Reading a binder interface against a LytTR DNA-binding domain

The target is the LytTR family transcriptional regulator DNA-binding domain-containing protein from Faecalibacillus intestinalis. LytTR domains are found in many bacterial regulators, where they bind DNA.

Target sequence: MNDMIFDSLIVQPFYFIRKDNFDRDMKIACTLIQKYINKNHKIITFDFNGKKTAIQLSDIIYLESFLHEITIHAPFNDYKYSSTFNKMMSLINSTNIIRIQKSYAVNLFWVKEIYKEELLLRNGVTLKIGKKYQQDVLASYKEYLLK

The binder is a 75-residue minibinder, and this is the first reference.

Starting design: MTEEELEEVADEAKKEVKKSIFKIMKENGEDFVYISFPDLLLIFYKAAKKYDVKPEDRYIILQMFLKKMQNLKSQ

Predicted starting complex, target first:
């Protein structure tokens, strides 16, 4: 009954940073960001072909599949692994990473805007949402925002 | 990288992040910004990228940066 009282149109947390109060506003923002990291920090280790790589979950922007190769797109680098999409999703094992079409999955942390047929990531990339996935993507995004 | 080298990168990233945020304010014609956590991370990562930081060190530098912004000098 009262679940409908809370505003579920949650805007991503934004921090107000003023020029004339920069140090204090940044201190508050970084304190809150540290609390988020402490609660949500996850490192995923990949061991492919003798090459060990550790990637923070928050560094994964989106995944792309092409011809038995998975590309992990991250802020500094892309990482490429010979793997299936399902195997890579299982290895990452996070509800924050959702499939948006046959060849793509996104990290909801990096989603800026969602439309019916596409989404905009905070790195400026736009990806189409497969028709089959549209309902599930919207539902997942709404659930993510309520976390 | 040594702990001292990581600390220097964090100090430089602190300066670069402030510069980037003030640049956004100037471009918008405002004396403030609204910034999300992912947006702040992108600014930090872009600032740190100049120093060719390896993936395993990026989390350490991020933690040093956050501590410096919290202004913890005496404990």
């Amino acid at each position: 009954m009262n679940d409908m009282i809370f505003d579920s149109l949650i805007v991503q947390p934004f921090y107000f940073i003023r020029k004339d109060n920069f140090d204090r506003d940044m201190k508050i923002a970084c304190t809150l960001i540290q609390k988020y990291i402490n609660k949500n920090h996850k490192i995923i280790t990949f061991d492919f072909n003798g090459k060990k790589t550790a990637i923070q979950l928050s560094d994964i922007i989106y995944l792309e599949s092409f011809l038995h190769e998975i590309t992990i797109h991250a802020p500094f680098n892309d990482y490429k692994y010979s793997s299936t999409f399902n195997k890579m999703m299982s290895l990452i094992n996070s509800t924050n990473i959702i499939r948006i079409q046959k060849s793509y999955a996104v990290n909801l942390f990096w989603v800026k805007e969602i439309y019916k047929e596409e989404l905009l990531l905070r790195n400026g990339v736009t990806l189409k949402i497969g028709k089959k996935y549209q309902q599930d993507v919207l539902a997942s995004y709404k659930e993510y925002l309520l976390k | 990288m040594t702990e001292e080298e990581l600390e220097e990168v964090a100090d430089e990233a602190k300066k670069e992040v402030k510069k980037s945020i003030f640049k956004i304010m100037k471009e918008n014609g405002e004396d403030f910004v609204y910034i999300s956590f992912p947006d702040l991370l992108l600014i930090f990562y872009k600032a740190a990228k100049k120093y060719d930081v390896k993936p395993e060190d990026r989390y350490i530098i991020l933690q040093m940066f956050l501590k410096k912004m919290q202004n913890l000098k005496s404990q």

All structures and outcomes here are computed, not measured, so any of them may prove mistaken. Each variant is compared with the reference, the best design so far, and replaces it only if it does better.

The starting design lays three helices and one short strand on the target. Its strand pairs with the target strand around Tyr15 to Lys19, through the backbones of Val33 and Ile35. Helix 1 meets target Phe22 and Met26. Helix 2 runs past target Ile33, Phe109, Trp110 and Arg122, where Asp39 forms a salt bridge with that arginine. Helix 3 covers target Cys30, Ile33 and Gln34, and its Tyr59 lies against target Ile37, His41 and Gln56.

1. Problem: A variant carries isoleucine 21 to threonine in helix 1, tyrosine 34 to glutamate in the strand, and leucine 42 to tyrosine and alanine 48 to valine in helix 2. How does it compare with the reference?
Solution: It ranks far worse, and the reference stays. In the reference, Ile21 touches target Phe22 and Met26, Tyr34 lies on target Phe14 and Phe16, and Leu42 covers target Trp110 and Arg122; Ala48 has no steady contact. The model cannot place this variant with confidence, so its new contacts cannot be read. Glutamate's charge among target phenylalanines is a likely problem, but the mutations are not separated.

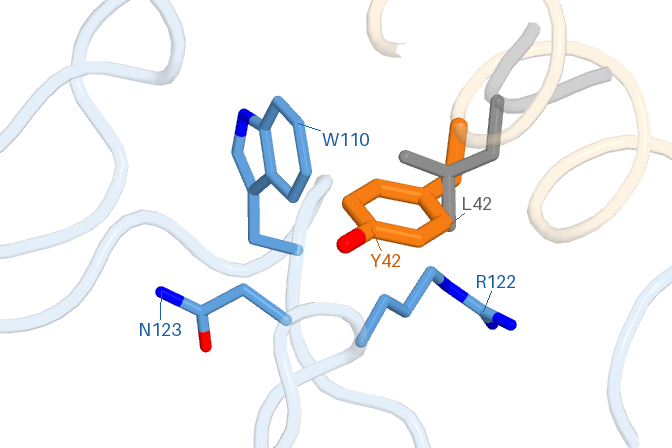
Leucine 42 to tyrosine, with the old side chain gray, the new one orange, and target Trp110, Arg122 and Asn123 blue. Each close-up shows one of several predicted models, with close polar atoms joined by dashes; the discussion ignores those that don't recur across predictions.

2. Problem: The next mutations are methionine 25 to tryptophan in helix 1, tyrosine 34 to isoleucine in the strand, and methionine 69 to lysine in helix 3. Do they change the ranking?
Solution: Hardly: the variant ranks about level, and the reference is kept. Trp25 holds Met25's contacts with target Ile17, Arg18 and Lys19, adds Phe22, and its side chain hydrogen-bonds to the backbone of Ile17. Ile34 still covers target Phe14 and Phe16, probably because it is also greasy. Lys69 gives up the contacts Met69 had with target Met26 and Cys30. Gains and losses may simply cancel.

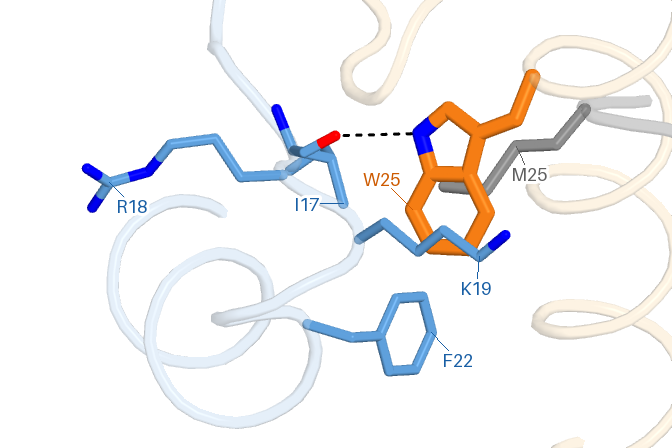
Methionine 25 to tryptophan, beside target Ile17, Arg18, Lys19 and Phe22.

3. Problem: Phenylalanine 37 to leucine and lysine 49 to arginine fall in helix 2, and tyrosine 59 to arginine in helix 3. Is this variant favored?
Solution: Strongly: the calculation favors it by a large margin, and all three mutations carry forward in the new reference. Phe37 touched target Ile33, Tyr36, Ile37 and Phe109; Leu37 touches Tyr15, Ala29, Leu32, Ile33 and Phe109. The smaller side chain may settle better among these residues. Arg49 stays on target Phe76, as Lys49 did, while Arg59 makes only slight contact with target Ala54 and Gln56. The share owed to each mutation is unknown.

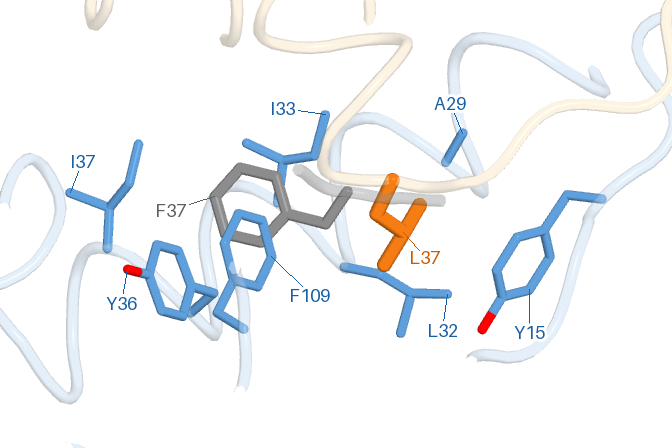
Phenylalanine 37 to leucine, among target Tyr15, Ala29, Leu32, Ile33, Tyr36, Ile37 and Phe109.

4. Problem: Against the new reference, a variant has aspartate 39 to asparagine and leucine 42 to alanine in helix 2, plus phenylalanine 65 to tyrosine in helix 3. What happens?
Solution: It comes out far behind in the prediction, so the reference is unchanged. Asp39 forms a salt bridge with target Arg122; Asn39, lacking the charge, only grazes it. Ala42 drops Leu42's contacts with target Trp110 and Arg122. Tyr65 sits more firmly on target Cys30 than Phe65 did. The likeliest reason is weaker contact around Arg122, though which mutation costs more is not shown.

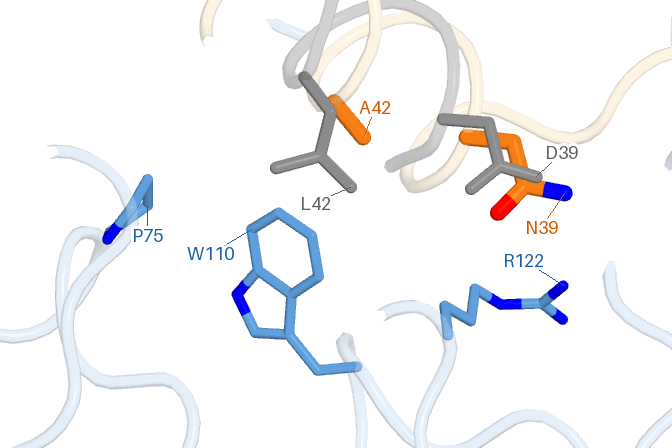
Leucine 42 to alanine and aspartate 39 to asparagine, near target Pro75, Trp110 and Arg122.

5. Problem: Four mutations come together: lysine 18 to tyrosine in helix 1, tyrosine 34 to leucine in the strand, tyrosine 45 to phenylalanine in helix 2, and glutamine 70 to leucine in helix 3. Is the variant expected to bind differently?
Solution: No clear difference is predicted, and the reference stays. Tyr18 keeps the contact with target Phe22, and Leu34 keeps Phe14 and Phe16. Phe45 loses Tyr45's hydrogen bond to target Asp59 but remains on Pro75 and Phe76, perhaps because the aromatic ring is retained. Leu70 rests on target Thr31 and Gln34, and its backbone hydrogen-bonds to Lys27.

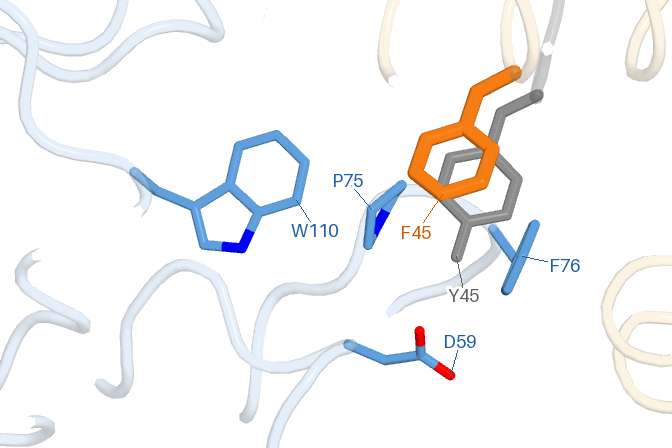
Tyrosine 45 to phenylalanine, with target Asp59, Pro75, Phe76 and Trp110.

6. Problem: In the strand, valine 33 becomes methionine and isoleucine 35 becomes valine; in helix 2, aspartate 39 becomes tyrosine; in helix 3, glutamine 70 becomes serine. Better or worse?
Solution: Worse, by a plain margin, and nothing is carried forward. The strand keeps its backbone hydrogen bonds to target Ile17 and Tyr15, and Val35 also packs against both residues. Ser70 gains a hydrogen bond to target Thr31. Tyr39, however, has no steady contact, and the salt bridge from Asp39 to target Arg122 is gone. Losing that charge pair is a plausible cause, not a proven one.

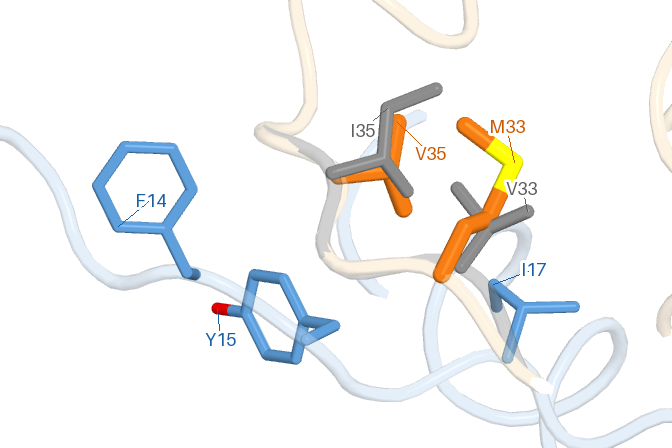
Isoleucine 35 to valine and valine 33 to methionine, beside target Phe14, Tyr15 and Ile17.

7. Problem: Phenylalanine 32 to lysine lies in the strand, arginine 49 to lysine in helix 2, and arginine 59 to tyrosine and asparagine 71 to serine in helix 3. Where does this variant rank?
Solution: Far below the reference, which stands. Lys32 still lies on target Phe16 and Arg18, as Phe32 did, but it brings a positive charge close to that arginine, which may be unfavorable. Lys49 keeps target Phe76. Tyr59 actually gains contacts, packing on target Ile37, His41 and Gln56 with a hydrogen bond to His41. Position 71 has no steady contact either way. More contacts at one site do not guarantee a better ranking.

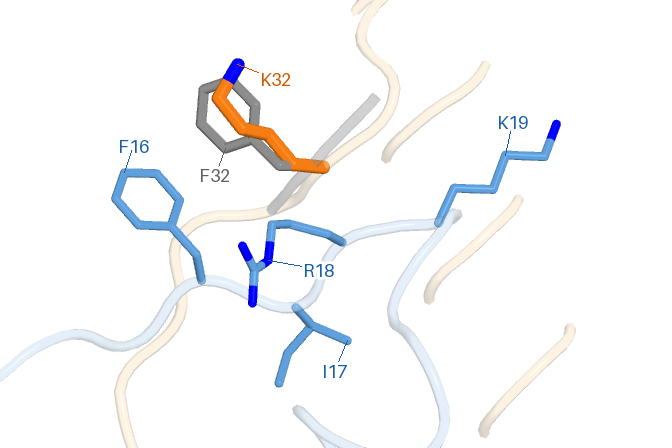
Phenylalanine 32 to lysine, near target Phe16, Ile17, Arg18 and Lys19.

8. Problem: Helix 2 takes leucine 42 to valine and tyrosine 45 to methionine; helix 3 takes arginine 58 to glutamate and leucine 66 to alanine. Does the calculation favor this?
Solution: It is heavily disfavored, leaving the reference as it was. Val42 keeps target Trp110 but loses Arg122. Met45 stays on target Pro75 and Phe76 without the hydrogen bond to Asp59. Ala66 loses target Cys30 and Ile33, holding only Gln34. Glu58 replaces an arginine that lay on target Phe76 and sits close to Asp59, where two negative charges probably repel. The four effects cannot be separated.

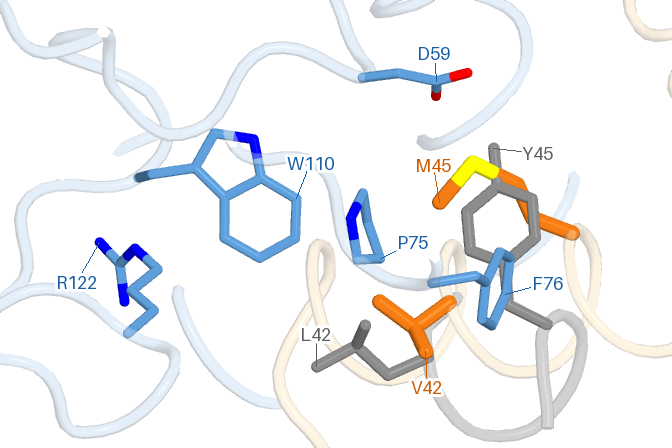
Tyrosine 45 to methionine and leucine 42 to valine, near target Asp59, Pro75, Phe76, Trp110 and Arg122.

9. Problem: Proline 38 to alanine and leucine 41 to phenylalanine are in helix 2, and leucine 66 to valine is in helix 3. All stay nonpolar. Is that enough to hold the ranking?
Solution: It is not; the variant is expected to be a much weaker binder, and the reference remains. Ala38 keeps all of Pro38's contacts, with target Phe109, Trp110 and Arg122. Phe41 touches only target Trp110, where Leu41 also met Ile33 and Phe109, so the larger ring may fit this site poorly. Val66 keeps target Cys30 and Gln34 but loses Ile33.

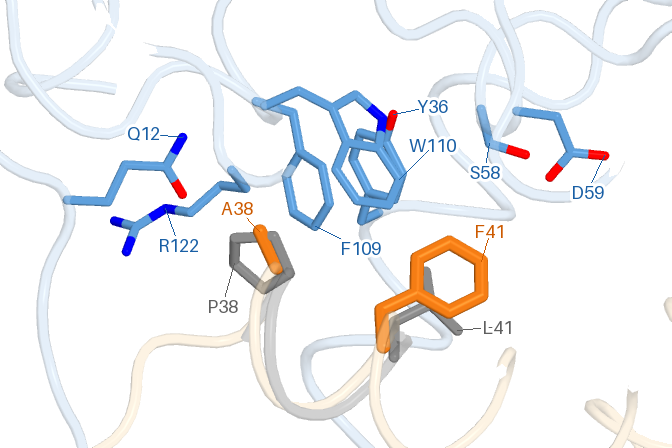
Leucine 41 to phenylalanine and proline 38 to alanine, with target Gln12, Tyr36, Ser58, Asp59, Phe109, Trp110 and Arg122.

10. Problem: Three leucines turn polar: leucine 41 to serine and leucine 42 to asparagine in helix 2, and leucine 66 to asparagine in helix 3. What does the prediction say?
Solution: The variant falls far behind, and the reference is retained. Ser41 only skims target Ile33 and Phe109 and leaves Trp110. Asn42 keeps Trp110 but not Arg122. Asn66 gains a hydrogen bond to target Gln34 while losing Ile33. Small polar groups probably make poor substitutes for leucine against these greasy surfaces, and the one new hydrogen bond does not make up for it.

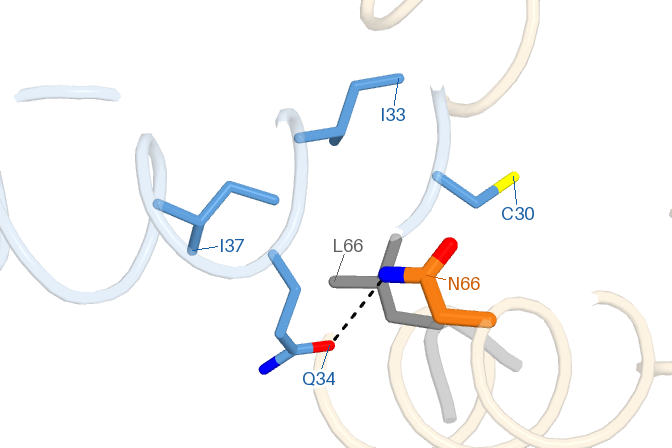
Leucine 66 to asparagine, beside target Cys30, Ile33, Gln34 and Ile37.

11. Problem: Charge enters at three places: phenylalanine 32 to arginine in the strand, and leucine 37 to arginine and leucine 41 to glutamate in helix 2. How does the variant fare?
Solution: Very poorly; it ranks far worse and the reference holds. Arg32 still touches target Phe16 and Arg18. Arg37 keeps target Tyr15 and Ile33 and adds Tyr36, but loses Ala29, Leu32 and Phe109. Glu41 has only slight contacts with target Ile33, Ile37 and Phe109. Charged groups are likely costly in this nonpolar part of the interface.

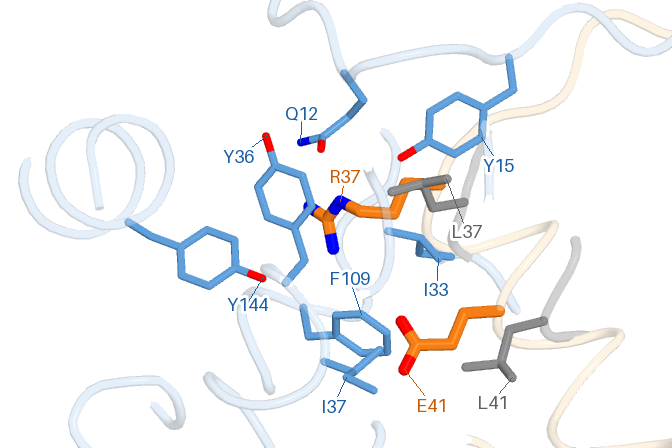
Leucine 37 to arginine and leucine 41 to glutamate, near target Gln12, Tyr15, Ile33, Tyr36, Ile37, Phe109 and Tyr144.

12. Problem: Leucine 37 returns to phenylalanine in helix 2, while in helix 3 arginine 59 becomes isoleucine and glutamine 70 becomes glycine. Does the ranking hold?
Solution: It drops a long way, so Leu37, Arg59 and Gln70 remain in the reference. Phe37 takes up target Tyr36 and Ile37 but gives up Tyr15, Ala29 and Leu32, again suggesting that the larger ring fits less well. Ile59 barely reaches target Gln56, and Gly70 has only slight contacts with Lys27, Cys30 and Thr31. The blame cannot be assigned to one mutation.

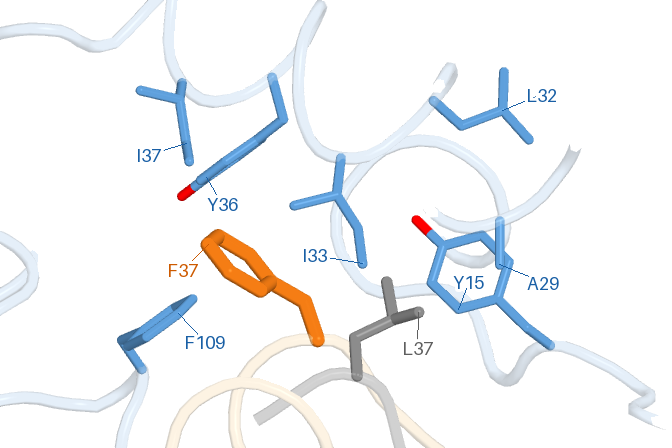
Leucine 37 to phenylalanine, among target Tyr15, Ala29, Leu32, Ile33, Tyr36, Ile37 and Phe109.

13. Problem: Lysine 26 to glutamate is in helix 1, leucine 40 to isoleucine and leucine 41 to isoleucine are in helix 2, and arginine 58 to alanine is in helix 3. What is the result?
Solution: The variant ranks better, and all four mutations pass into the new reference. Position 26 has no steady target contact before or after. Ile40 keeps target Met26 and Ile33; Ile41 keeps Ile33, Phe109 and Trp110; Ala58 stays on Phe76. Nearby, binder Met25, Val33 and Ile35 now pack on target Ile17, while Tyr45 loses its hydrogen bond to Asp59. These contacts do not show which mutation helps.

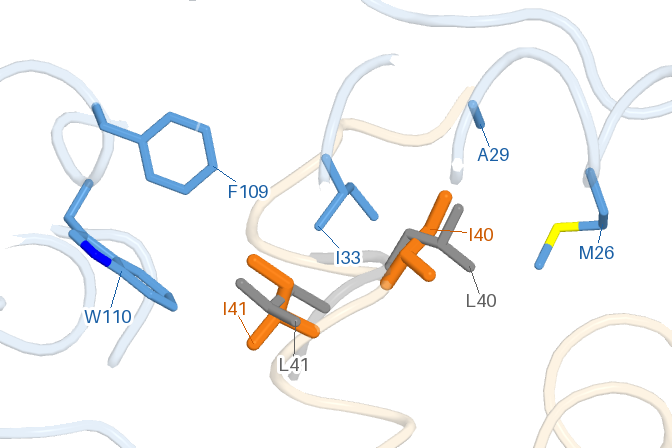
Leucine 41 to isoleucine and leucine 40 to isoleucine, with target Met26, Ala29, Ile33, Phe109 and Trp110.

14. Problem: Against this newer reference, the mutations are phenylalanine 22 to glutamine in helix 1, isoleucine 35 to valine in the strand, proline 38 to tryptophan in helix 2, and glutamine 63 to threonine in helix 3. Is the variant stronger or weaker?
Solution: Much weaker, according to the prediction, and the reference stays. Gln22 loses Phe22's contacts with target Lys19 and Phe22. Val35 keeps its place on the target strand. Trp38 adds target Pro13 to Phe109, Trp110 and Arg122, yet Asp39 loses its salt bridge with Arg122. Thr63 only brushes target Gln34, where Gln63 had a hydrogen bond. The bulk of Trp38 may disturb its surroundings.

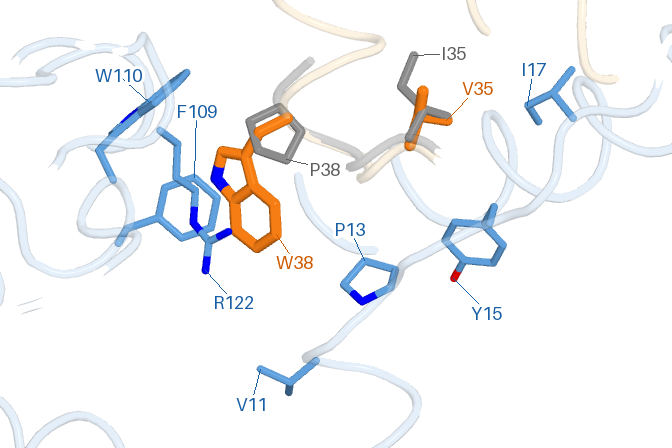
Proline 38 to tryptophan and isoleucine 35 to valine, near target Val11, Pro13, Tyr15, Ile17, Phe109, Trp110 and Arg122.

15. Problem: Isoleucine 40 to glutamate and arginine 49 to glutamine sit in helix 2, and alanine 58 to isoleucine in helix 3. Does the variant keep pace?
Solution: It lags far behind, and the reference is unchanged. Glu40 still lies on target Met26 and Ile33, but a negative charge is probably unwelcome beside these greasy residues. Gln49 keeps target Phe76 and loses the hydrogen bonds that Arg49's side chain makes to the backbone of Pro75 and Phe76. Ile58 stays on Phe76, as Ala58 did.

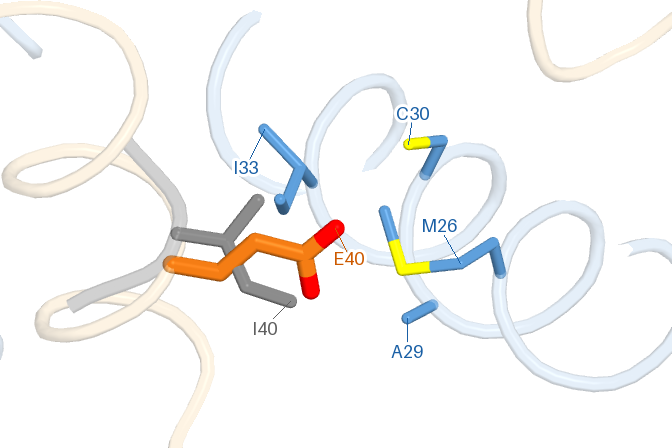
Isoleucine 40 to glutamate, beside target Met26, Ala29, Cys30 and Ile33.

16. Problem: Serine 36 to glutamate is in the loop before helix 2, aspartate 39 to glutamate is in that helix, and arginine 59 to tyrosine is in helix 3. Can the acids hold target Arg122?
Solution: One of them does, yet the variant is strongly disfavored and the reference stays. Glu36 forms a salt bridge with target Arg122, replacing Ser36's hydrogen bond. Glu39 pairs with target Lys112 instead of Arg122. Tyr59 packs on target Ile37 and Gln56, but cannot replace the charge pairing of Arg59 with Asp59, a possible part of the loss.

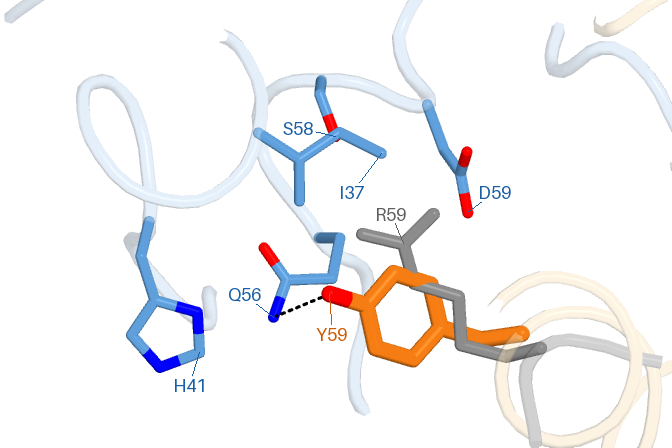
Arginine 59 to tyrosine, near target Ile37, His41, Gln56, Ser58 and Asp59.

17. Problem: Phenylalanine 32 to tyrosine lies in the strand, isoleucine 41 to leucine in helix 2, lysine 54 to glutamate in a loop, and glutamine 70 to methionine in helix 3. Does anything shift?
Solution: Very little; the two designs rank about the same, and the reference is kept. Tyr32 holds target Phe16 and Arg18, Leu41 holds Ile33, Phe109 and Trp110, and residue 54 barely meets Phe76 in either form. Met70 adds target Cys30 to Thr31 and Gln34. The swaps at 32 and 41 are mild in character, which probably explains the small effect.

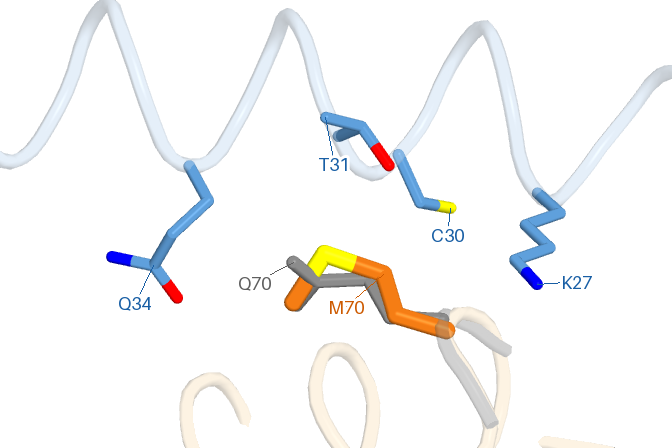
Glutamine 70 to methionine, with target Lys27, Cys30, Thr31 and Gln34.

18. Problem: Leucine 42 to lysine is in helix 2; alanine 58 to phenylalanine, glutamine 63 to alanine and leucine 66 to phenylalanine are in helix 3. How does the variant compare?
Solution: It comes out far behind, and the reference stands. Lys42 leaves target Trp110 and barely meets Arg122, where two positive charges are likely to repel. Phe58 stays on target Phe76. Ala63 loses the hydrogen bond to Gln34, and Phe66 trades that same residue for Ile37 while keeping Cys30 and Ile33.

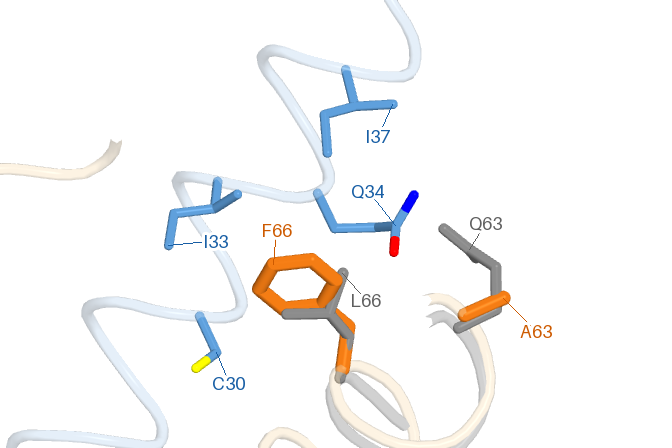
Leucine 66 to phenylalanine and glutamine 63 to alanine, near target Cys30, Ile33, Gln34 and Ile37.

The overall best is therefore the variant from problem 13. It carries Glu26, Leu37, Ile40, Ile41, Arg49, Ala58 and Arg59, and it ranks far better than the starting design, with a confidently modelled interface.

Final design: MTEEELEEVADEAKKEVKKSIFKIMEENGEDFVYISLPDIILIFYKAARKYDVKPEDARIILQMFLKKMQNLKSQ

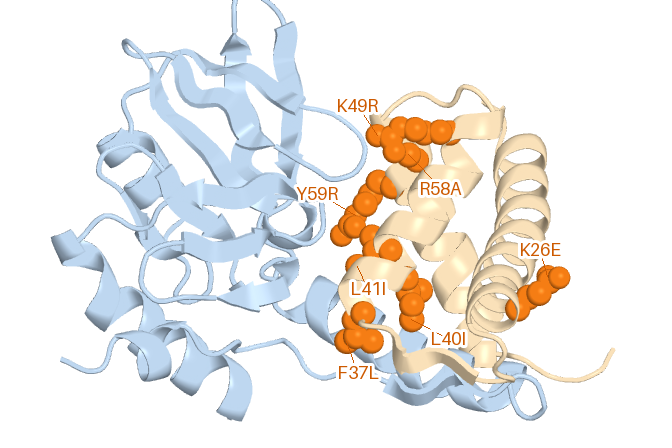
The whole final complex, with the target pale blue, the binder pale orange, and side chains that differ from the start shown as orange spheres.

What this target wants from a binder

The predictions favor a greasy helix 2 against target Ile33, Phe109 and Trp110. Leucine or isoleucine suits position 41, and both appear at 40 in leading designs; glutamate at either place came with heavy losses. Position 37 favors leucine over phenylalanine or arginine, and position 42 favors leucine over every replacement tried. On helix 3, leucine 66 likewise outlasted smaller, polar and aromatic replacements. These changes always came in company, so the size of each effect is uncertain.

Around target Arg122, the predictions favor aspartate at 39. Asparagine, tyrosine and even glutamate there came with losses. Arginine at 59 can pair with target Asp59, and arginine at 49 can reach the backbone of Pro75 and Phe76; both belong to the best design, though neither was tested alone.

On the strand, an aromatic residue at 32 is favored over lysine or arginine beside target Arg18. Position 34 accepts tyrosine, isoleucine or leucine against target Phe14 and Phe16, while its one charged replacement belonged to a failed combination. Position 70 is forgiving of leucine and methionine, less clearly of serine or glycine.

What to avoid, then, is charge buried against greasy target residues, like charges placed together, and bulk added where leucine already fits. Extra contacts alone are a weak guide: several variants gained some and still ranked far worse.